# Editing a nanobody against an Arm DNA-binding domain-containing protein

The target is an Arm DNA-binding domain-containing protein from an unclassified Mucilaginibacter.

Target sequence: MVTYRVLLDTRRPKSDGTYAVIIRTTFNRKSSTSNTGVWIQKEFWCDNKSNVISTHPNHKLLNKKITEVYLKVQKSVIELEAEEDFSFDGLKDQLDGSRKAQKISNSMSFNQYANQLVAEMFAINKAGNAIIYQTATNRLMGYTNKPVLKFTEINYTFLDGFRRQLIK

Starting nanobody (both chains numbered sequentially): EVQLVESGGGLVQAGESLRLSCAASGSTTPPYYMGWYRQPPGKQREGVAAINRGDIIRYAESVKGRFAISKANAKNTVYLQMNSLRPEDTAVYYCKVRIYYLRYWGQGTQVTVSS

Co-folded model of the target and the binder:
Amino acid sequence: MVTYRVLLDTRRPKSDGTYAVIIRTTFNRKSSTSNTGVWIQKEFWCDNKSNVISTHPNHKLLNKKITEVYLKVQKSVIELEAEEDFSFDGLKDQLDGSRKAQKISNSMSFNQYANQLVAEMFAINKAGNAIIYQTATNRLMGYTNKPVLKFTEINYTFLDGFRRQLIK
Amino acid sequence: EVQLVESGGGLVQAGESLRLSCAASGSTTPPYYMGWYRQPPGKQREGVAAINRGDIIRYAESVKGRFAISKANAKNTVYLQMNSLRPEDTAVYYCKVRIYYLRYWGQGTQVTVSS
């Protein structure tokens, strides 16, 4: 049976005197830890309740973050247990992948997505649209001078720079 | 990009055999987990058999000794040999594949066992 504990990792202080809030997962007397991304001073941690005490000005936000990570760990364990395939390596793989998927809203780069869309348009006899999208994509990639353009690189400043390049 | 192609379902009489297959195309990485699930009429989906990357096999108690799961890693394909079929094995059978952290489900194939 997999068990969970939320604790402050007092063994590894940060240079500013804060400690990481971690989630320990235990199975068959072996343990693995997951970071919540929350770092706090020991004075703001309640061991009995396993949370950030209300005297911390950001306690609501920090406790929400801890709970979100806890639920992700629990979900991953439940999914692996339902497959009867739980292992710590499997849990680590699942958590690492889940974090990456949430950090980027798309699994594809912009140019990969655009090329897929172009190929789909050709496949359904929309060649005129396909050529327009392909031409626009080629110009954008030429502006970036990179083989890969991620969606996270496309913001207002980026697009404004591209627009200004086209006007020149 | 990953597509599951299921085949092998159909209508058979009790005591006969069927072999289901599920090919995971679009991935060069061998699946970490390949499994078969079924949904009997009016019931919830249930696990039938599974095999993982380490060749550890698991069966539902109701199918042990009658069903056999196997895989062909070169084809990223999992098979379910279903022997001594019973009317209660009637269900839509689904393939489930896990590659890294992503889970894929097949569309399902009907297996009907008449008495």

All structures and binding effects described here are computed, and none is measured.

## Round 1: Y101G+R103L

The starting design is the first template, the best binder so far. In its CDR3, Tyr101 rests against target Gln94 and Gly97, while Arg103 forms salt bridges with target Glu79 and Glu83 and a hydrogen bond with Gln94. Carrying Y101G+R103L, the binder is predicted to attach much less firmly, and the template stays. No reliable binding pose emerges. Leucine cannot pair with the glutamates, a plausible cause, although glycine may also loosen the loop.

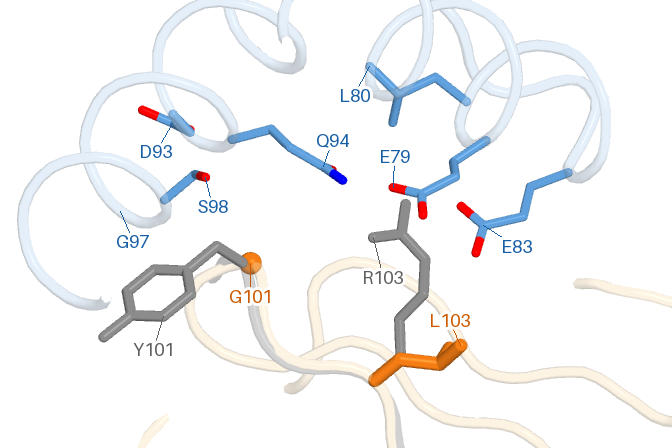
R103L and Y101G on the template's pose near target Glu79, Glu83, Gln94 and Gly97, with old side chains gray, new ones orange and target residues blue. Each close-up shows one of several predicted models, with close polar atoms joined by dashes; a bond that most other predictions lack is treated as absent in the text.

## Round 2: Y33R+I57P+R58I

Binder Tyr33 (CDR1) lies against target Glu83. In CDR2, Ile57 has no stable contact, and Arg58 leans on target Glu84 and hydrogen-bonds to its backbone. With these edits installed, the binder is expected to prove far inferior, so none is kept. Its placement becomes uncertain. Isoleucine lacks arginine's hydrogen-bond donors, and proline may distort the strand, either of which could outweigh a new positive charge at 33.

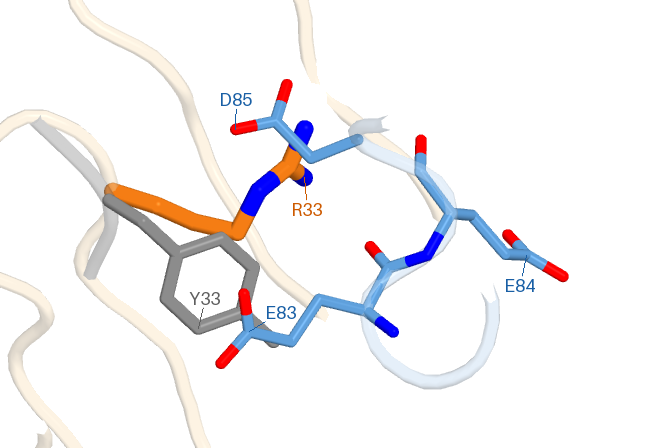
Y33R overlaid on the template's pose beside target Glu83, Glu84 and Asp85.

## Round 3: Y33F+G54S

Y33F removes the hydroxyl from the binder ring that meets target Glu83, while G54S alters a CDR2 glycine with no steady contact. Together they impair predicted binding and are discarded. The variant has no dependable pose. The hydroxyl may suit these acidic surroundings, or the turn may need glycine's flexibility; the contacts do not settle it.

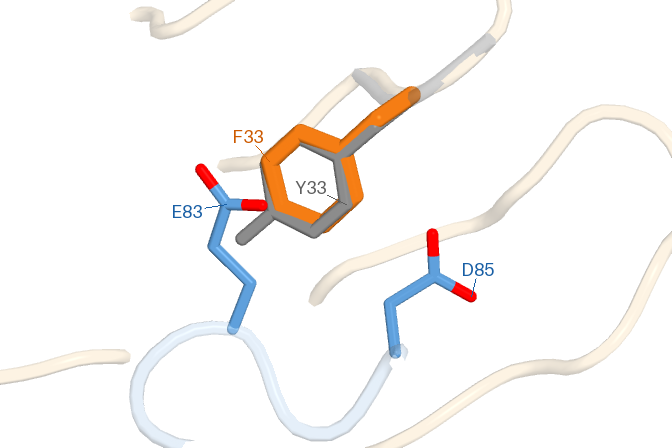
Y33F on the template's pose, with target Glu83 and Asp85.

## Round 4: K96R+R98Q

In CDR3, Lys96 forms a salt bridge with target Glu83, and Arg98 with Glu83 and Asp85. In the K96R+R98Q variant, the modelled interaction is weakened, leaving the template unchanged. New contacts cannot be assigned with confidence. Glutamine probably gives up useful charge pairing, and the bulkier arginine may not fit lysine's place.

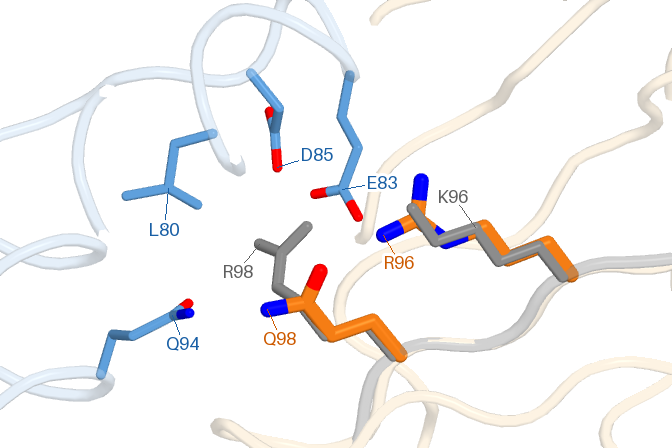
R98Q and K96R on the template's pose near target Leu80, Glu83, Asp85 and Gln94.

## Round 5: N52H+R98W

Both Asn52 (CDR2) and Arg98 engage target Asp85, the former through a hydrogen bond, and Arg98 also reaches Glu83. N52H+R98W makes predicted binding much weaker and is dropped. No convincing pose is found. Tryptophan puts a large neutral ring among carboxylates, and histidine may not reproduce asparagine's geometry.

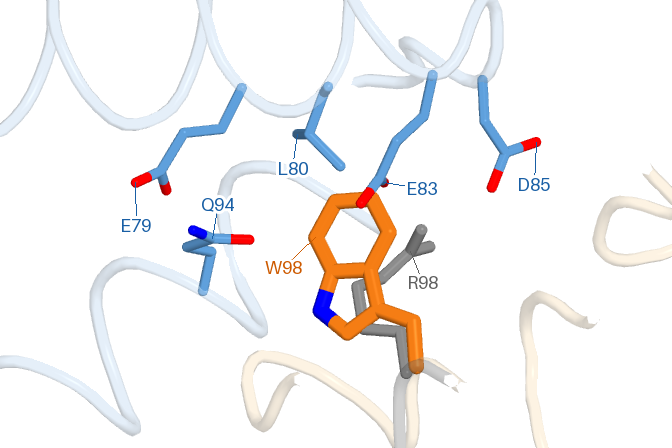
R98W on the template's pose among target Glu79, Leu80, Glu83, Asp85 and Gln94.

## Round 6: Y32R+R58Y

Binder Tyr32 (CDR1) only grazes target Asp85 and Asp93, whereas Arg58 holds the Glu84 backbone. Y32R+R58Y is expected to render the binder less potent than the template, which is retained. The pose is unresolved. A charge added near the aspartates apparently does not offset the loss of Arg58, or is itself unhelpful.

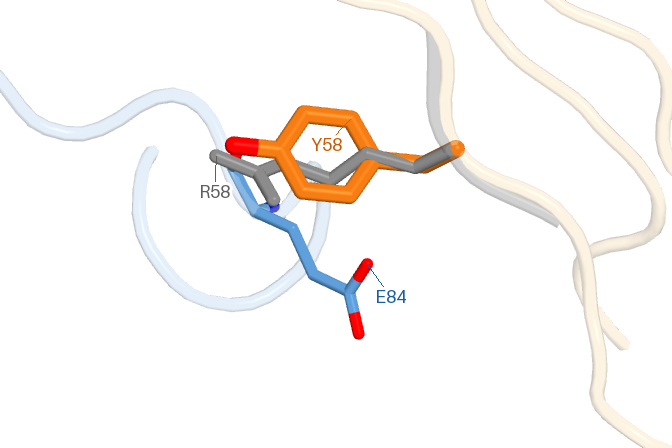
R58Y on the template's pose next to target Glu84.

## Round 7: Y32A+Y101T

These edits shrink binder Tyr32, which skims target Asp85 and Asp93, and Tyr101, which lies on target Gln94 and Gly97. Carrying Y32A+Y101T, the binder is predicted to attach far more firmly, and it becomes the template.

The pose shifts. Ala32 remains marginal, and Thr101 contacts Gln94 but not Gly97. Elsewhere, binder Arg53 gains a salt bridge to target Asp93, Arg98 meets target Leu80, and Tyr100 settles on target Gly97. Removing a bulky ring may let the binder seat better against the helix, with the neighboring tyrosine covering the exposed glycine. This round alone cannot separate the two edits.

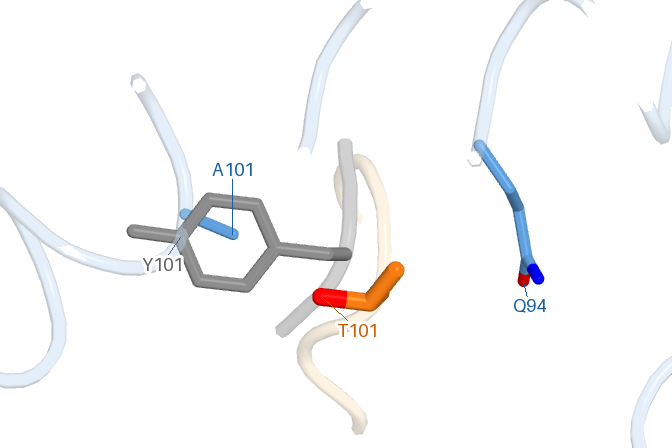
Y101T near target Gln94 and Ala101, with the preceding binder laid onto the new pose.

## Round 8: T29V+A32Y+I56T

Binder Thr29 (CDR1) and Ile56 (CDR2) make no lasting contact, and Ala32 scarcely reaches target Asp85 and Asp93. With T29V+A32Y+I56T installed, the binder is expected to prove superior, and all three edits pass into the template.

The restored Tyr32 now lies across target Asp89, Gly90 and Asp93, hydrogen-bonding to Asp89 and the Gly90 backbone. Binder Tyr100 trades target Ile104 for Ala101, while Val29 and Thr56 stay off the interface. Tyr32 is the likeliest contributor, since the shifted pose seems to give both its ring and its hydroxyl partners. Its return also points to Y101T as the useful edit of round 7.

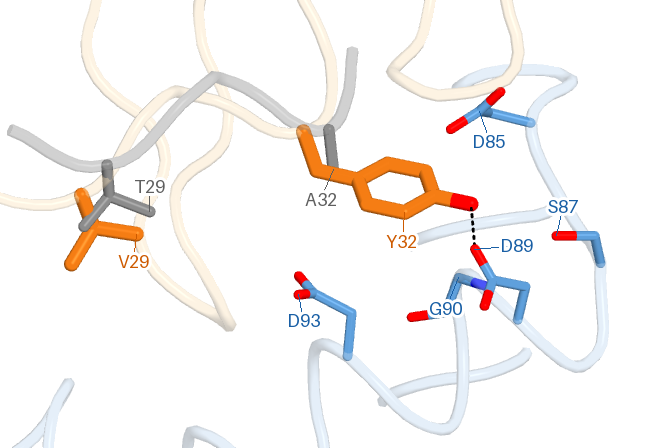
A32Y and T29V, with target Asp85, Ser87, Asp89, Gly90 and Asp93.

## Round 9: Y32K+R53S+R58I

Binder Tyr32 covers target Asp89, Gly90 and Asp93, and Arg53 pairs with both aspartates. Arg58 now forms a salt bridge with target Glu84 and a hydrogen bond to the Glu83 backbone. Introducing Y32K+R53S+R58I severely impairs predicted binding, so the template stands. No trustworthy pose remains. One lysine probably cannot replace the tyrosine's packing and the reach of both arginines.

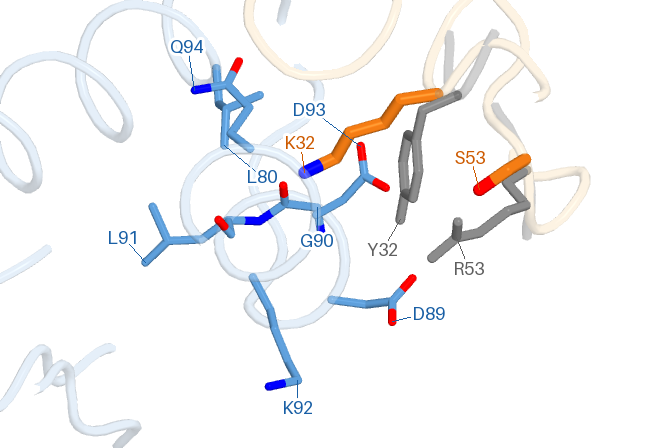
Y32K and R53S on the template's pose near target Asp89, Gly90 and Asp93.

## Round 10: Y33M+R98T

Binder Tyr33 sits against target Glu83 and Asp85; Arg98 pairs with the same acids and touches Leu80. In the Y33M+R98T variant, the computed interaction is greatly weakened, and neither edit is retained. The binder cannot be placed reliably. Threonine is short and uncharged, and methionine lacks a flat ring, so both may leave this acidic patch poorly matched.

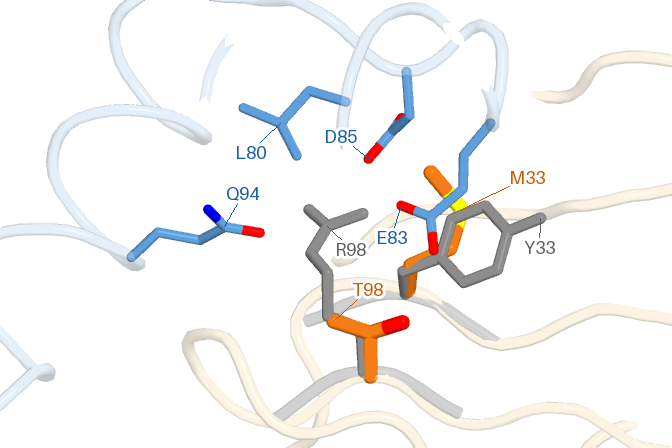
R98T and Y33M on the template's pose beside target Leu80, Glu83, Asp85 and Gln94.

## Round 11: Y32R+Y33H+R103S

Binder Tyr32 contacts target Asp89, Gly90 and Asp93, Tyr33 contacts Glu83 and Asp85, and Arg103 engages Glu79, Glu83 and Gln94. Y32R+Y33H+R103S makes predicted binding much weaker and is set aside. The pose is again uncertain. Serine, like leucine earlier, cannot supply Arg103's salt bridges, though losing either tyrosine could matter as much.

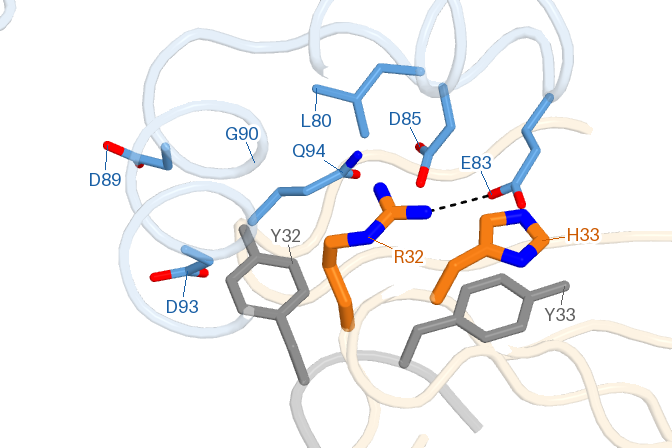
Y32R and Y33H, with target Glu83, Asp85, Asp89, Gly90 and Asp93.

## Round 12: Y33D+R58G

Binder Tyr33 and Arg58 both face the target stretch from Glu83 to Asp85, where Arg58 pairs with Glu84. Y33D+R58G is expected to render the binder far less potent than the template and is not adopted. No clear pose results. Aspartate likely repels the target's acids, while glycine removes a compensating positive charge.

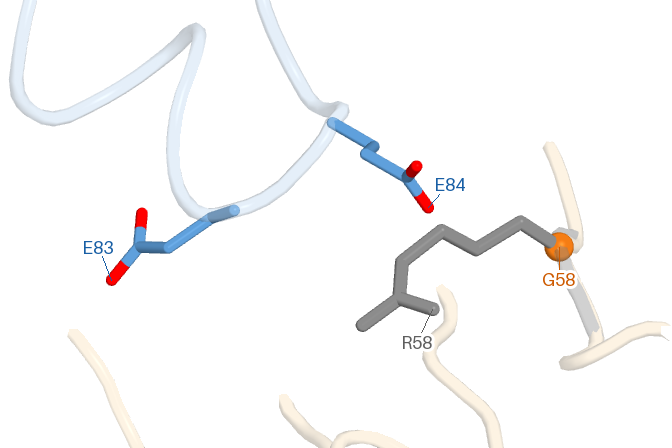
R58G on the template's pose by target Glu83 and Glu84.

## Round 13: V29T+G54S+T101Y

Binder Val29 and Gly54 lack stable contacts, and Thr101 rests on target Gln94. Carrying V29T+G54S+T101Y, the binder is predicted to attach much less firmly, so the template is kept.

The pose shifts, with Tyr101 lying on target Gly97 instead. The binder's N-terminus loses its hold: Glu1 leaves target Ser109 and Gln112, and Val2 loses its backbone hydrogen bond to Gln112. Thr29 and Ser54 make no steady contact. Together with round 7, this suggests that a large ring at 101 forces a poorer seating, although G54S also appears in the weaker variant of round 3.

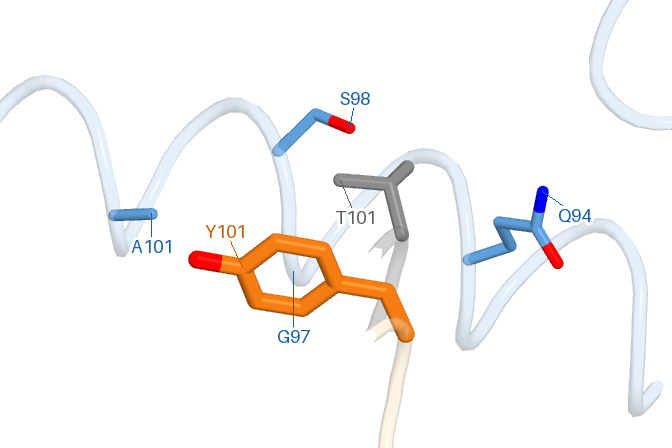
T101Y, with target Gln94, Gly97, Ser98 and Ala101.

## Round 14: K96M+L102I+Y104R

In CDR3, Lys96 pairs with target Glu83, Leu102 nestles against target Ala101 and Ile104, and Tyr104 meets target Met108 and Gln112. With K96M+L102I+Y104R installed, the binder is expected to prove far inferior, and the edits are rejected. Its contacts cannot be resolved. Methionine forfeits the salt bridge, while isoleucine's branching and arginine's charge may disturb largely nonpolar packing.

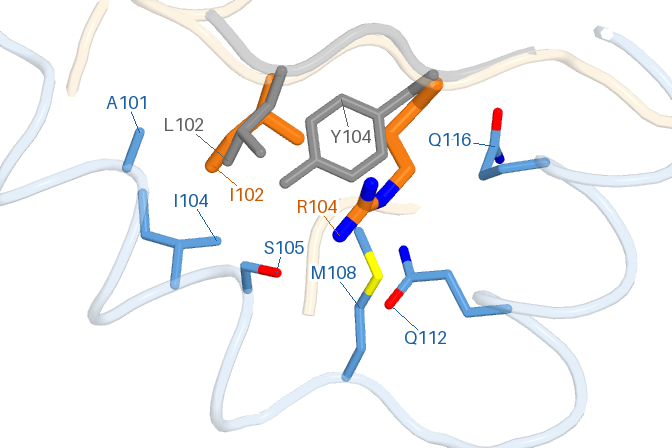
L102I and Y104R on the template's pose near target Ala101, Ile104, Met108 and Gln112.

## Round 15: Y32E+Y33V+L102Q

Binder Tyr32 and Tyr33 lie against target acids, including Asp89 and Glu83 respectively, and Leu102 touches target Ala101 and Ile104. Introducing Y32E+Y33V+L102Q strongly impairs modelled binding, and the template is unchanged. No credible pose appears. Glutamate probably repels the aspartates, valine offers less surface, and glutamine is a polar partner for nonpolar side chains.

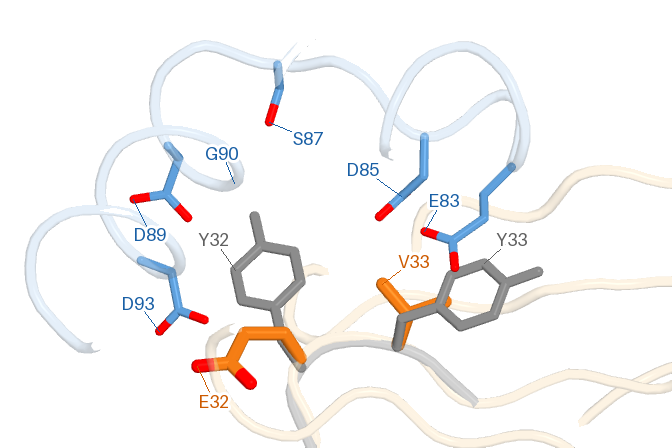
Y32E and Y33V on the template's pose near target Glu83, Asp85, Asp89 and Asp93.

## Round 16: Y100R+L102R

Binder Tyr100 lies along target Asp93, Gly97, Lys100 and Ala101, with Leu102 farther along the helix at Ala101 and Ile104. In the Y100R+L102R variant, the predicted interaction is greatly weakened, so neither edit is kept. The placement is unreliable. This part of the helix is less acidic and includes a lysine, so arginines likely sacrifice packing and may meet repulsion.

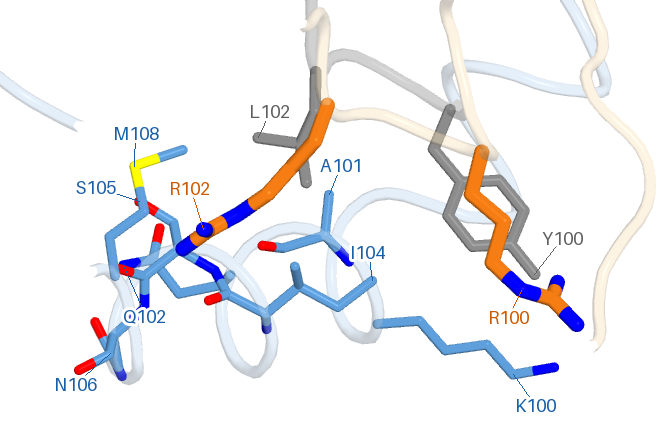
Y100R and L102R on the template's pose beside target Lys100, Ala101, Ile104 and Met108.

## The final design

The best design is the round 8 template, which differs from the start by T29V+I56T+Y101T. It is predicted to bind far better than the start, with moderate confidence in the modelled interface.

Final sequence: EVQLVESGGGLVQAGESLRLSCAASGSTVPPYYMGWYRQPPGKQREGVAAINRGDTIRYAESVKGRFAISKANAKNTVYLQMNSLRPEDTAVYYCKVRIYTLRYWGQGTQVTVSS

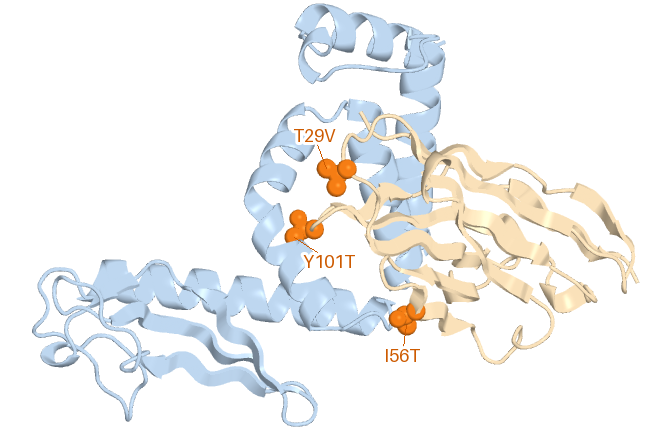
The final complex, with the target pale blue, the binder pale orange and side chains that differ from the start as orange spheres.

## What the target asks of a binder

Because every round combines edits, preferences at single positions are inferences. The predictions favor positive side chains facing the target's acids: binder Lys96, Arg98 and Arg103 around Glu79, Glu83 and Asp85, Arg58 at Glu84, and Arg53 at Asp89 and Asp93. They also favor keeping the binder's Tyr32 over target Gly90, Tyr33 against Glu83 and Asp85, and Asn52 as a hydrogen-bond partner for Asp85.

Along the target from Gly97 to Gln112, the favored binder side chains are aromatic or aliphatic: Tyr100, Leu102 and Tyr104. Binder position 101 appears to suit a small residue such as threonine, leaving room for Tyr100 to lie on the helix. The framework adds contacts, including Glu1 and Val2 with target Gln112, Gln39 and Arg45 with Phe122, and Trp105 with Ala119 and Ala123, though no edit tests them.

The predictions argue against removing the binder's salt-bridging residues, placing acids at 32 or 33, restoring tyrosine at 101, and putting arginine in place of the side chains that provide packing.